# Refining a nanobody against a phage tail terminator

Our target is a tail terminator protein from Caudoviricetes: MPTFYTVDRLNLLSQGLVITTQHSGTCTSLLPEQMSVHGHRYLSIDLIAQWCPEDGNGRSAMIELVWELARQQIKPDTPSRLECMFGWRDLDTARTFRGAGEGTIYEVTCDDDSAFKADMNHLDVGGTIMDAATRASAYWMQFPSPRPRWEYLLKLPLTIGPAVD

Our starting binder is this nanobody: QVQLQESGGGLVQAGGSLRLSCAASGQTRGTVMMGWFRQAPGKEREFVALIFLRLGVTYYADSVQGRFTISRDNAETTVYLQMNSLKPEDTAVYYCAAEVASDRADYQYELYWGQGTQVTVSS

Backbone model:
């Protein structure tokens, strides 16, 4: 049972809490019916900003939509990003992801079968349609970029372990 | 620049109810979620409830599930926390929080906090 580290960016976690998915509130075969907090956050965001550019974050929401559709075609048996929480194998990597932000880092444990390793450098819709499709394929096929930034999709439910940073 | 103003705190007997309000003003476009946190004396601030404004999807801490309800107004600028079956352990300063979406290179979000409102539950 490997240990992972997750960053509690919204200050929602505490030791012993069981994190689960919840109903998404949508009825479409293109999206999971059950989603994590991550999934609900991105489901809430406009794909194309209708306000000031500083308020727009549709690029990340486009990534989530495109990668979910690519997953369904390439690796349908892997957990959706919209159903998972995320972790890293070592504390220094989790600290780097947290960066200048706030958030307690917690330990979580799960089976290797419940964790999917992917290179988050591929999470980019820039360039042409071919460029984006190529990166989406590389992400789900677990092909590394030259300097990979490995993240782990952690299948829910999970119990939150102790705070460690 | 989002400003949050809480109201509705006070003193109540155990088993009673209170309703907190949080009004968002300023540049409120792009706000993804609003929620409530609380801090009791000598304890860390803890999550209570949140709502994703566009979807209406809600999350609750286990300690308040079934007793507290978060909701929003139609303009999605005010959220409410209906607190029923209050217990002495619910005594805390309650803070409103709002996350404004940011898609900058570092993927940092901006979290805004209110000043807090005291809730005291007597036995």

The site centers on a helical stretch of the target bearing Val37, His40 and Arg41, flanked by one loop running from Arg9 to Leu12 and another carrying Ile45 and Asp46. The nanobody meets it with all three CDRs and part of its framework.

Every structure and binding effect here is computed rather than measured. Residues are numbered sequentially along each chain, not by an antibody scheme. Each mutant is built on, and compared with, the best design so far, which we call the baseline.

## 1. R29S/A101Q

With R29S/A101Q introduced, predicted affinity holds about steady. In CDR1, Ser29 gives up the arginine's contact with the target's Trp51. In CDR3, Gln101 reaches farther than alanine, resting against the target's Ile45 and Asn57 and hydrogen bonding to its Asp46 backbone. Loss and gain may cancel, and we keep the starting design.

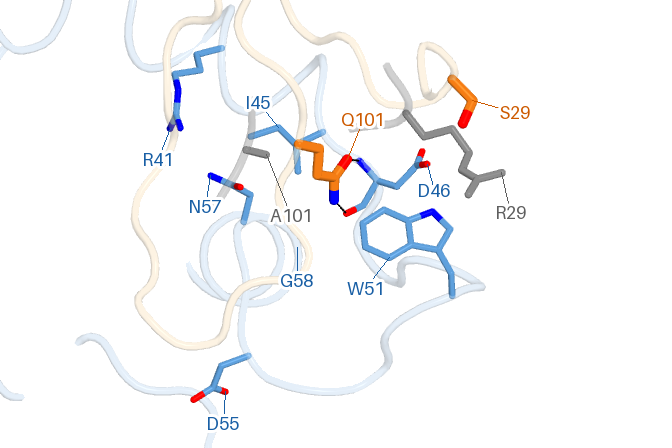
R29S/A101Q near the target's Ile45, Asp46, Trp51 and Asn57, with old side chains gray, new ones orange and target residues blue. Throughout, dashed lines are the polar contacts of just the one model drawn; some don't hold up in repeat predictions, and the text doesn't count them.

## 2. V57N/S102G

Our calculations indicate that V57N/S102G disfavors complex formation. The new CDR2 asparagine hydrogen bonds to the target's His40 and His23 backbone, but the binder's Leu55 leaves His40 and its Tyr59 loses a bond to the target's Val37 backbone. Position 102 only grazes the target either way. The new bonds perhaps fail to repay the disturbance next door.

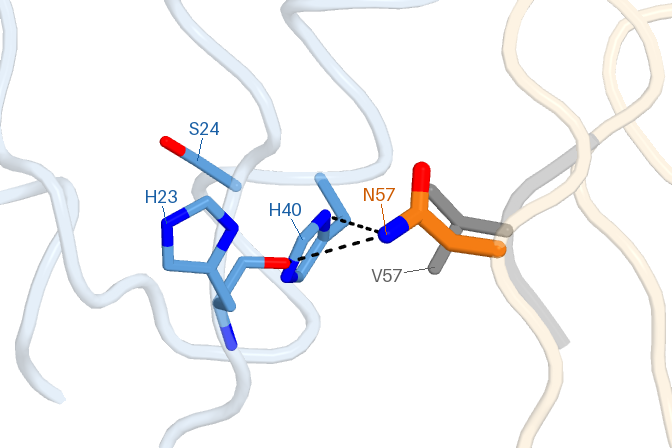
V57N beside the target's His23, Ser24 and His40.

## 3. E99Y/Y109R

Following E99Y/Y109R, the target is expected to be bound worse than by the baseline. In CDR3, Tyr99 trades the glutamate's salt bridge to the target's Arg41 for packing and a hydrogen bond. Arg109 abandons the tyrosine's contacts with the target's Arg9 and Leu10. Either loss could matter, and a more positive loop seems poorly suited to these arginines.

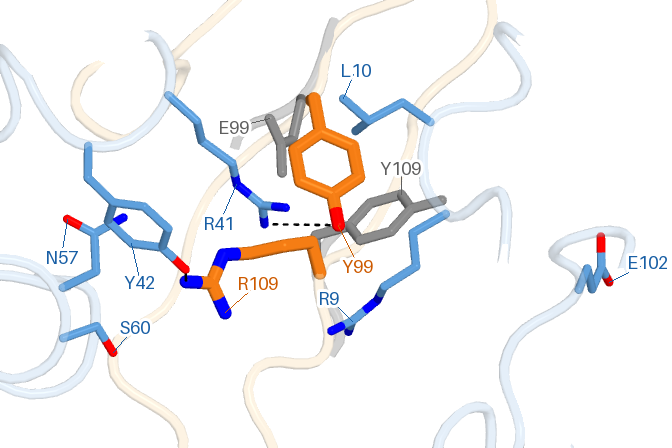
E99Y/Y109R around the target's Arg9, Leu10 and Arg41.

## 4. R54V/E99Q

For R54V/E99Q, the computed verdict is strongly destabilizing for binding. The mutations remove both salt bridges, from the binder's Arg54 to the target's Asp46 and from its Glu99 to the target's Arg41. No reliable binding geometry emerges, so we cannot say what the replacements do or which costs more.

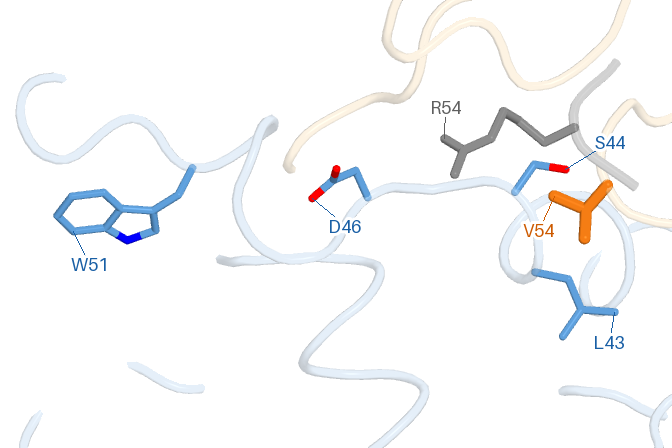
R54V with the target's Leu43, Ser44, Asp46 and Trp51.

## 5. R54L/E99D

According to the prediction, R54L/E99D binds better than the baseline. Leu54 in CDR2 exchanges the salt bridge for packing against the target's Leu43 and Ser44, while the shorter Asp99 still pairs with the target's Arg41. The binder shifts, bringing its Tyr107 onto the target's Phe97 and Met120, though its Tyr59 stops hydrogen bonding to His40 on the target.

Set beside the previous mutant, this suggests that the charge at 99 is the one worth keeping. We adopt both mutations as the new baseline.

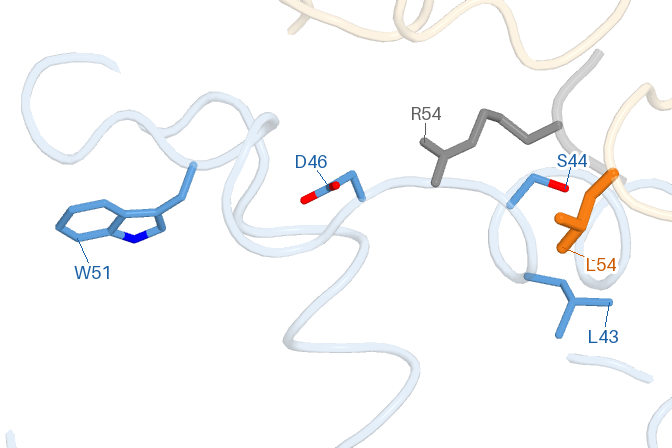
R54L with the target's Leu43, Ser44, Asp46 and Trp51.

## 6. L50W/Y59R

Next is the binder carrying L50W/Y59R, which falls far short of the baseline in predicted binding. In the baseline's CDR2, Leu50 meets the target's Leu12, and Tyr59 lies against its Gln22, Val37 and His40. The mutant has no dependable modelled placement. Tryptophan may crowd the first spot, and arginine may be a poor substitute for a ring at the second.

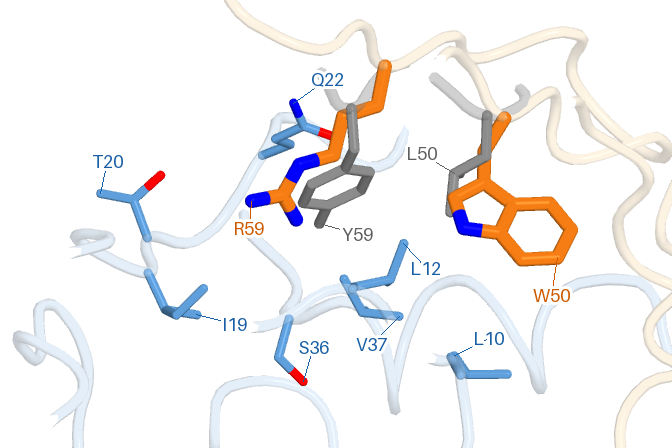
L50W/Y59R near the target's Leu12, Gln22 and Val37.

## 7. D103N/Y107R

With D103N/Y107R in place, computed affinity stays about level. Arg107 loses the tyrosine's hold on the target's Arg9, Phe97 and Met120, and position 103 moves from the target's Asn57 to its Gln50. As the binder repositions, other CDR3 residues pick up the target's Asp55 and Asn57, which may compensate. The baseline stands.

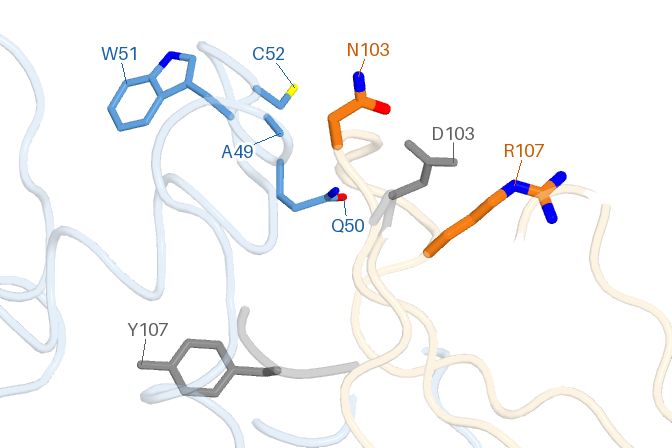
D103N/Y107R near the target's Gln50 and Trp51, with the old binder overlaid on the new pose.

## 8. M33R/F52L

The calculations have M33R/F52L strongly disfavoring the complex. The baseline's Met33 touches the target's Leu10, and its Phe52 spans the target's Val37, His40 and Arg41. With no trustworthy structure for the mutant, we can only infer that a smaller side chain covers this helix poorly, or that a positive charge is unwelcome beside Leu10.

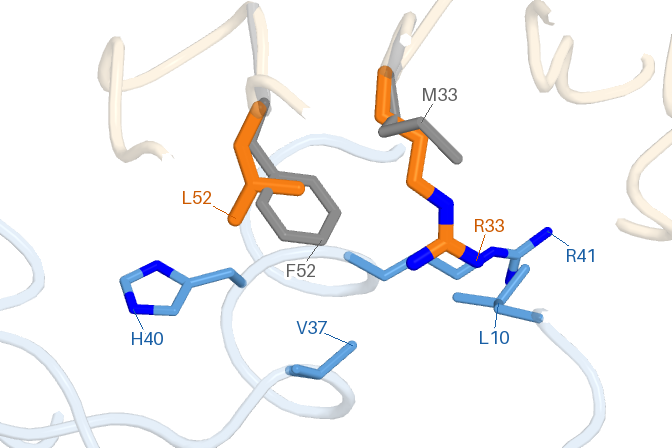
M33R/F52L overlaid on the earlier design's pose, with the target's Leu10, Val37, His40 and Arg41.

## 9. A101L/Y109F

After A101L/Y109F, we expect weaker binding than the baseline's. Leu101 touches the target's Ile45, as alanine already does. Phe109, lacking the hydroxyl, moves from the target's Arg9 and Leu10 toward its Tyr42 and Ile45 while staying on Arg41. In the shifted complex the binder's Tyr107 also lets go of the target's Arg9 and Met120, so the loosened grip around Arg9 may be the cost.

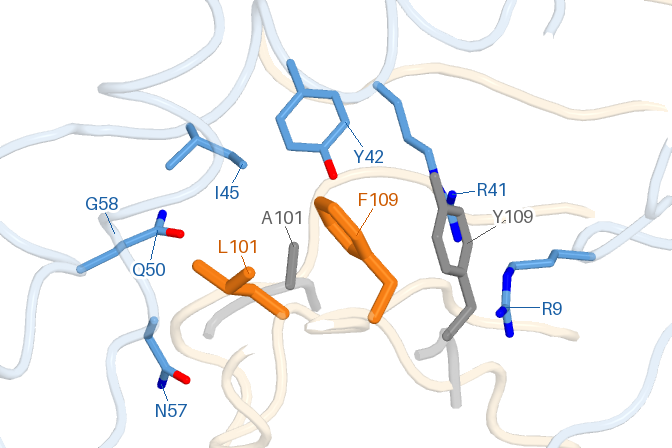
A101L/Y109F among the target's Arg9, Arg41, Tyr42 and Ile45.

## 10. L55F/Y59F

The prediction for L55F/Y59F is that it destabilizes binding. Phe55 keeps the leucine's contact with the target's Gly25 and adds Leu43, while Phe59 sits against the same target residues as the tyrosine. These contacts do not explain the decline.

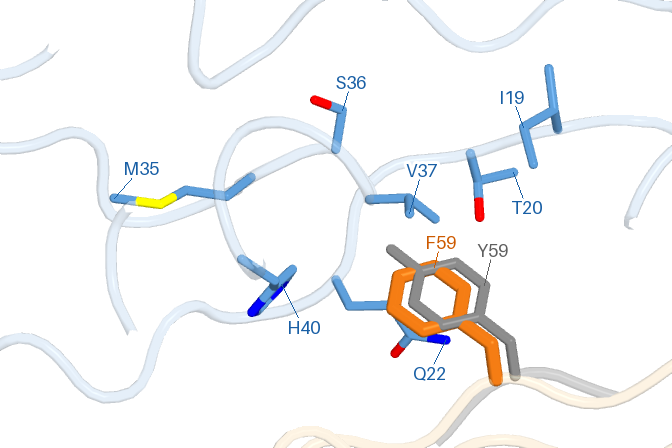
Y59F beside the target's Gln22, Val37 and His40.

## 11. Y59F/A105P

By the prediction, Y59F/A105P binds less well than the baseline. Phe59 again preserves the ring's packing. Pro105 loses the alanine's faint touch on the target's Ser60, and the binder's Thr58 backbone loses its hydrogen bond to the target's Gln22. Both Phe59 mutants fare worse, hinting that the hydroxyl matters, though neither tests it alone.

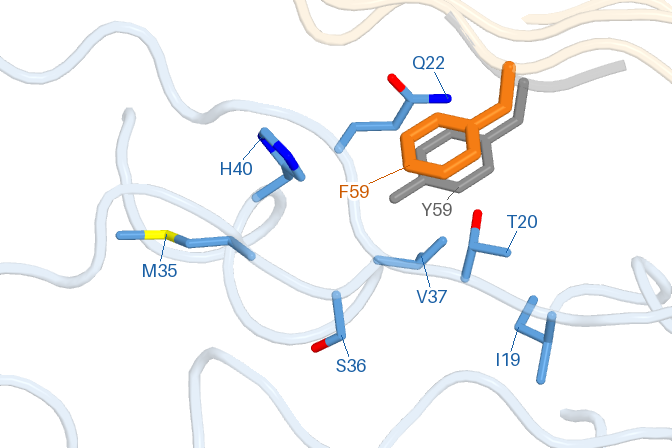
Y59F with the target's Gln22, Ser36, Val37 and His40.

## 12. Y107H/Y109K

Now take the binder carrying Y107H/Y109K, which roughly matches the baseline in predicted binding. His107 makes no lasting contact, and Lys109 replaces the tyrosine's packing with a like charge near the target's Arg9. That sounds costly, but the binder resettles, with its Ala101 and Ser102 engaging the target's Asn57. This alternative arrangement may offset the losses. We keep the baseline.

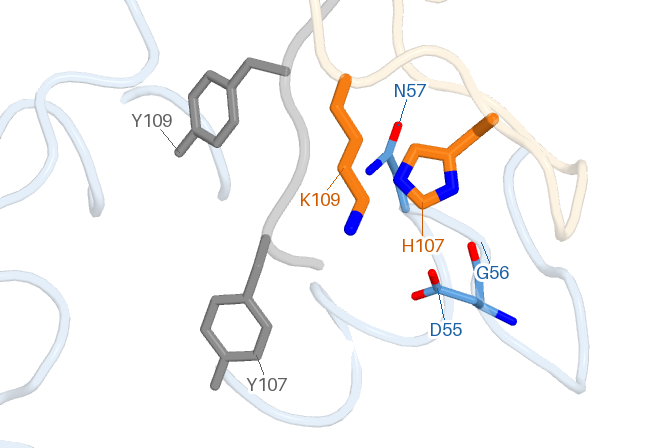
Y107H/Y109K with the target's Asp55, Gly56 and Asn57, the old binder overlaid on the new pose.

## 13. F52I/D103E

With F52I/D103E introduced, predicted affinity falls sharply. Ile52 retains the target's His40 but loses its Val37 and Arg41, whereas Glu103 preserves the backbone hydrogen bond to the target's Asn57. A few gains elsewhere do not rescue the mutant. Together with the Leu52 result, this points toward a need for the broad aromatic face at 52.

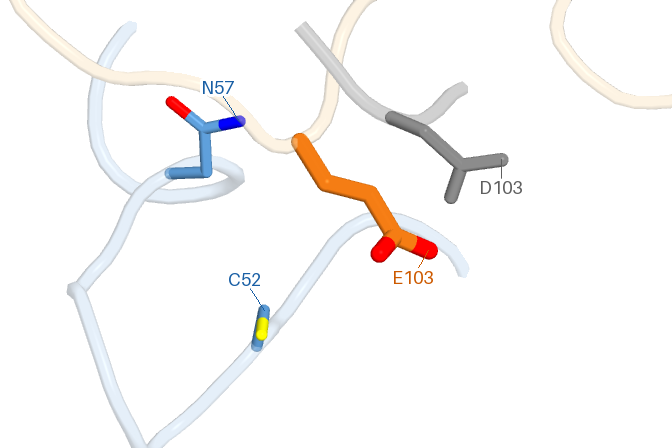
D103E beside the target's Cys52 and Asn57.

## 14. L55I/A101N

Our calculations indicate that L55I/A101N favors complex formation. Ile55 moves off the target's Gly25 and onto its His40, Leu43 and Ser44. Asn101 stays against the target's Ile45 and adds a hydrogen bond to its Gln50. As the binder shifts, the backbones of its Val32 and Leu54 bond to the target's Ser44. The branched isoleucine may seat CDR2 more snugly, and this mutant becomes the baseline.

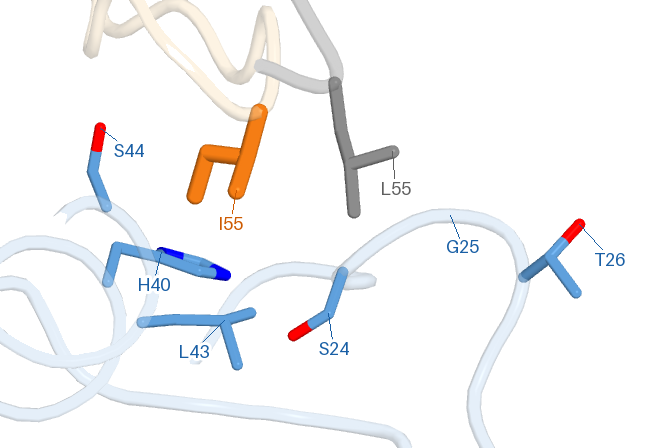
L55I among the target's Gly25, His40, Leu43 and Ser44.

## 15. I55L/Y109V

Following I55L/Y109V, binding is expected to be weaker than the baseline's. The restored leucine returns to the target's Gly25, and the binder's backbone bonds to the target's Ser44 disappear even though Asn101 remains. That ties the seating to isoleucine, but Val109 may share the blame: it keeps the target's Leu10 and cannot reach Arg9 or Arg41.

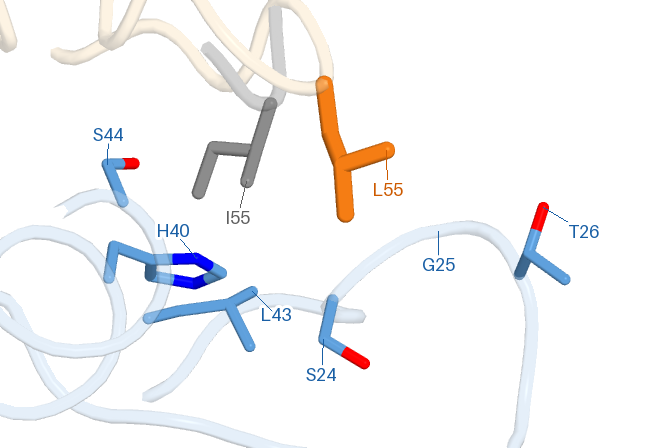
I55L among the target's Gly25, His40, Leu43 and Ser44.

## 16. D106P/Y107W

For D106P/Y107W, the computed verdict is stabilizing for binding. Where aspartate only brushes the target, the backbone of Pro106 hydrogen bonds to the target's Tyr42. Trp107 gives up the tyrosine's bond to the target's Glu64 but keeps Arg9, Tyr42 and Phe97, and spreads onto Ser60, Ile63, Met120 and Leu123. The binder's Tyr109 also gains a hydrogen bond to Arg9.

The larger ring plausibly fills this mostly hydrophobic patch, while proline may steady the loop. Both mutations join the baseline.

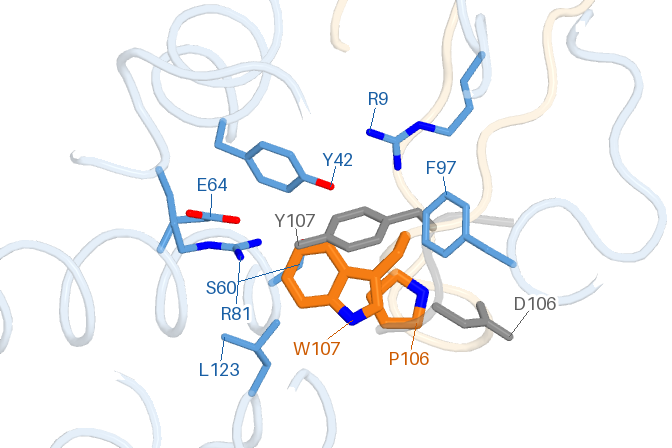
D106P/Y107W among the target's Arg9, Tyr42, Ser60, Phe97 and Leu123.

## 17. R29N/D99G

According to the prediction, R29N/D99G binds far worse than the baseline, and no convincing complex emerges. The baseline's Arg29 touches the target's Gln50, while its Asp99 meets the target's Leu10 and pairs with Arg41. Since an earlier mutant tolerates losing Arg29, the missing acid is the likelier cause.

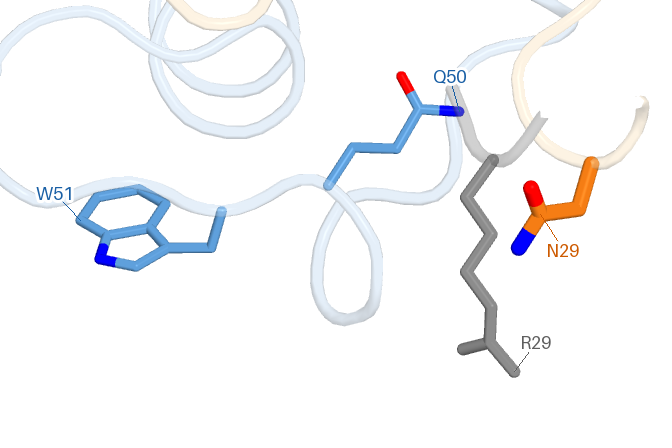
R29N near the target's Gln50 and Trp51.

## What this target wants

The best design comes from mutant 16 and carries R54L/L55I/E99D/A101N/D106P/Y107W. It has a confidently modelled interface and is predicted to bind far better than the start.

Its sequence is: QVQLQESGGGLVQAGGSLRLSCAASGQTRGTVMMGWFRQAPGKEREFVALIFLLIGVTYYADSVQGRFTISRDNAETTVYLQMNSLKPEDTAVYYCAADVNSDRAPWQYELYWGQGTQVTVSS

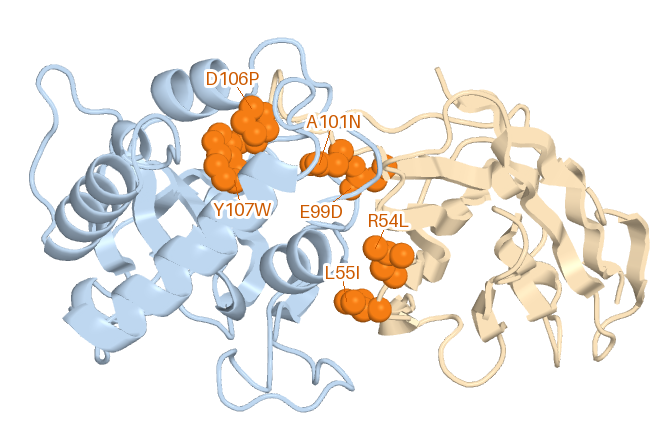
The whole final complex, with the target pale blue, the binder pale orange and side chains that differ from the start as orange spheres.

Because the mutations come in pairs, individual preferences remain inferences. In CDR2, the predictions favor Phe52 and Tyr59 against the target's helix around Val37 and His40, with aliphatic Leu54 and Ile55 beside its Ser44. The binder's Phe37, Phe47 and Leu50 supply a hydrophobic cover for the target's Leu12.

In CDR3, they favor an acid at 99 facing the target's Arg41, and a modest polar side chain at 101. Proline at 106 accompanies a large aromatic at 107, which fills the patch around the target's Tyr42, Phe97 and Met120. Tyrosine at 109 offers both packing and hydrogen bonding to the target's Arg9.

The predictions argue against neutralizing position 99, shrinking Phe52 or replacing Tyr59, and no substitution tried for Tyr109 is part of an improvement. Even a well-placed new hydrogen bond may not help if it unsettles the contacts around it.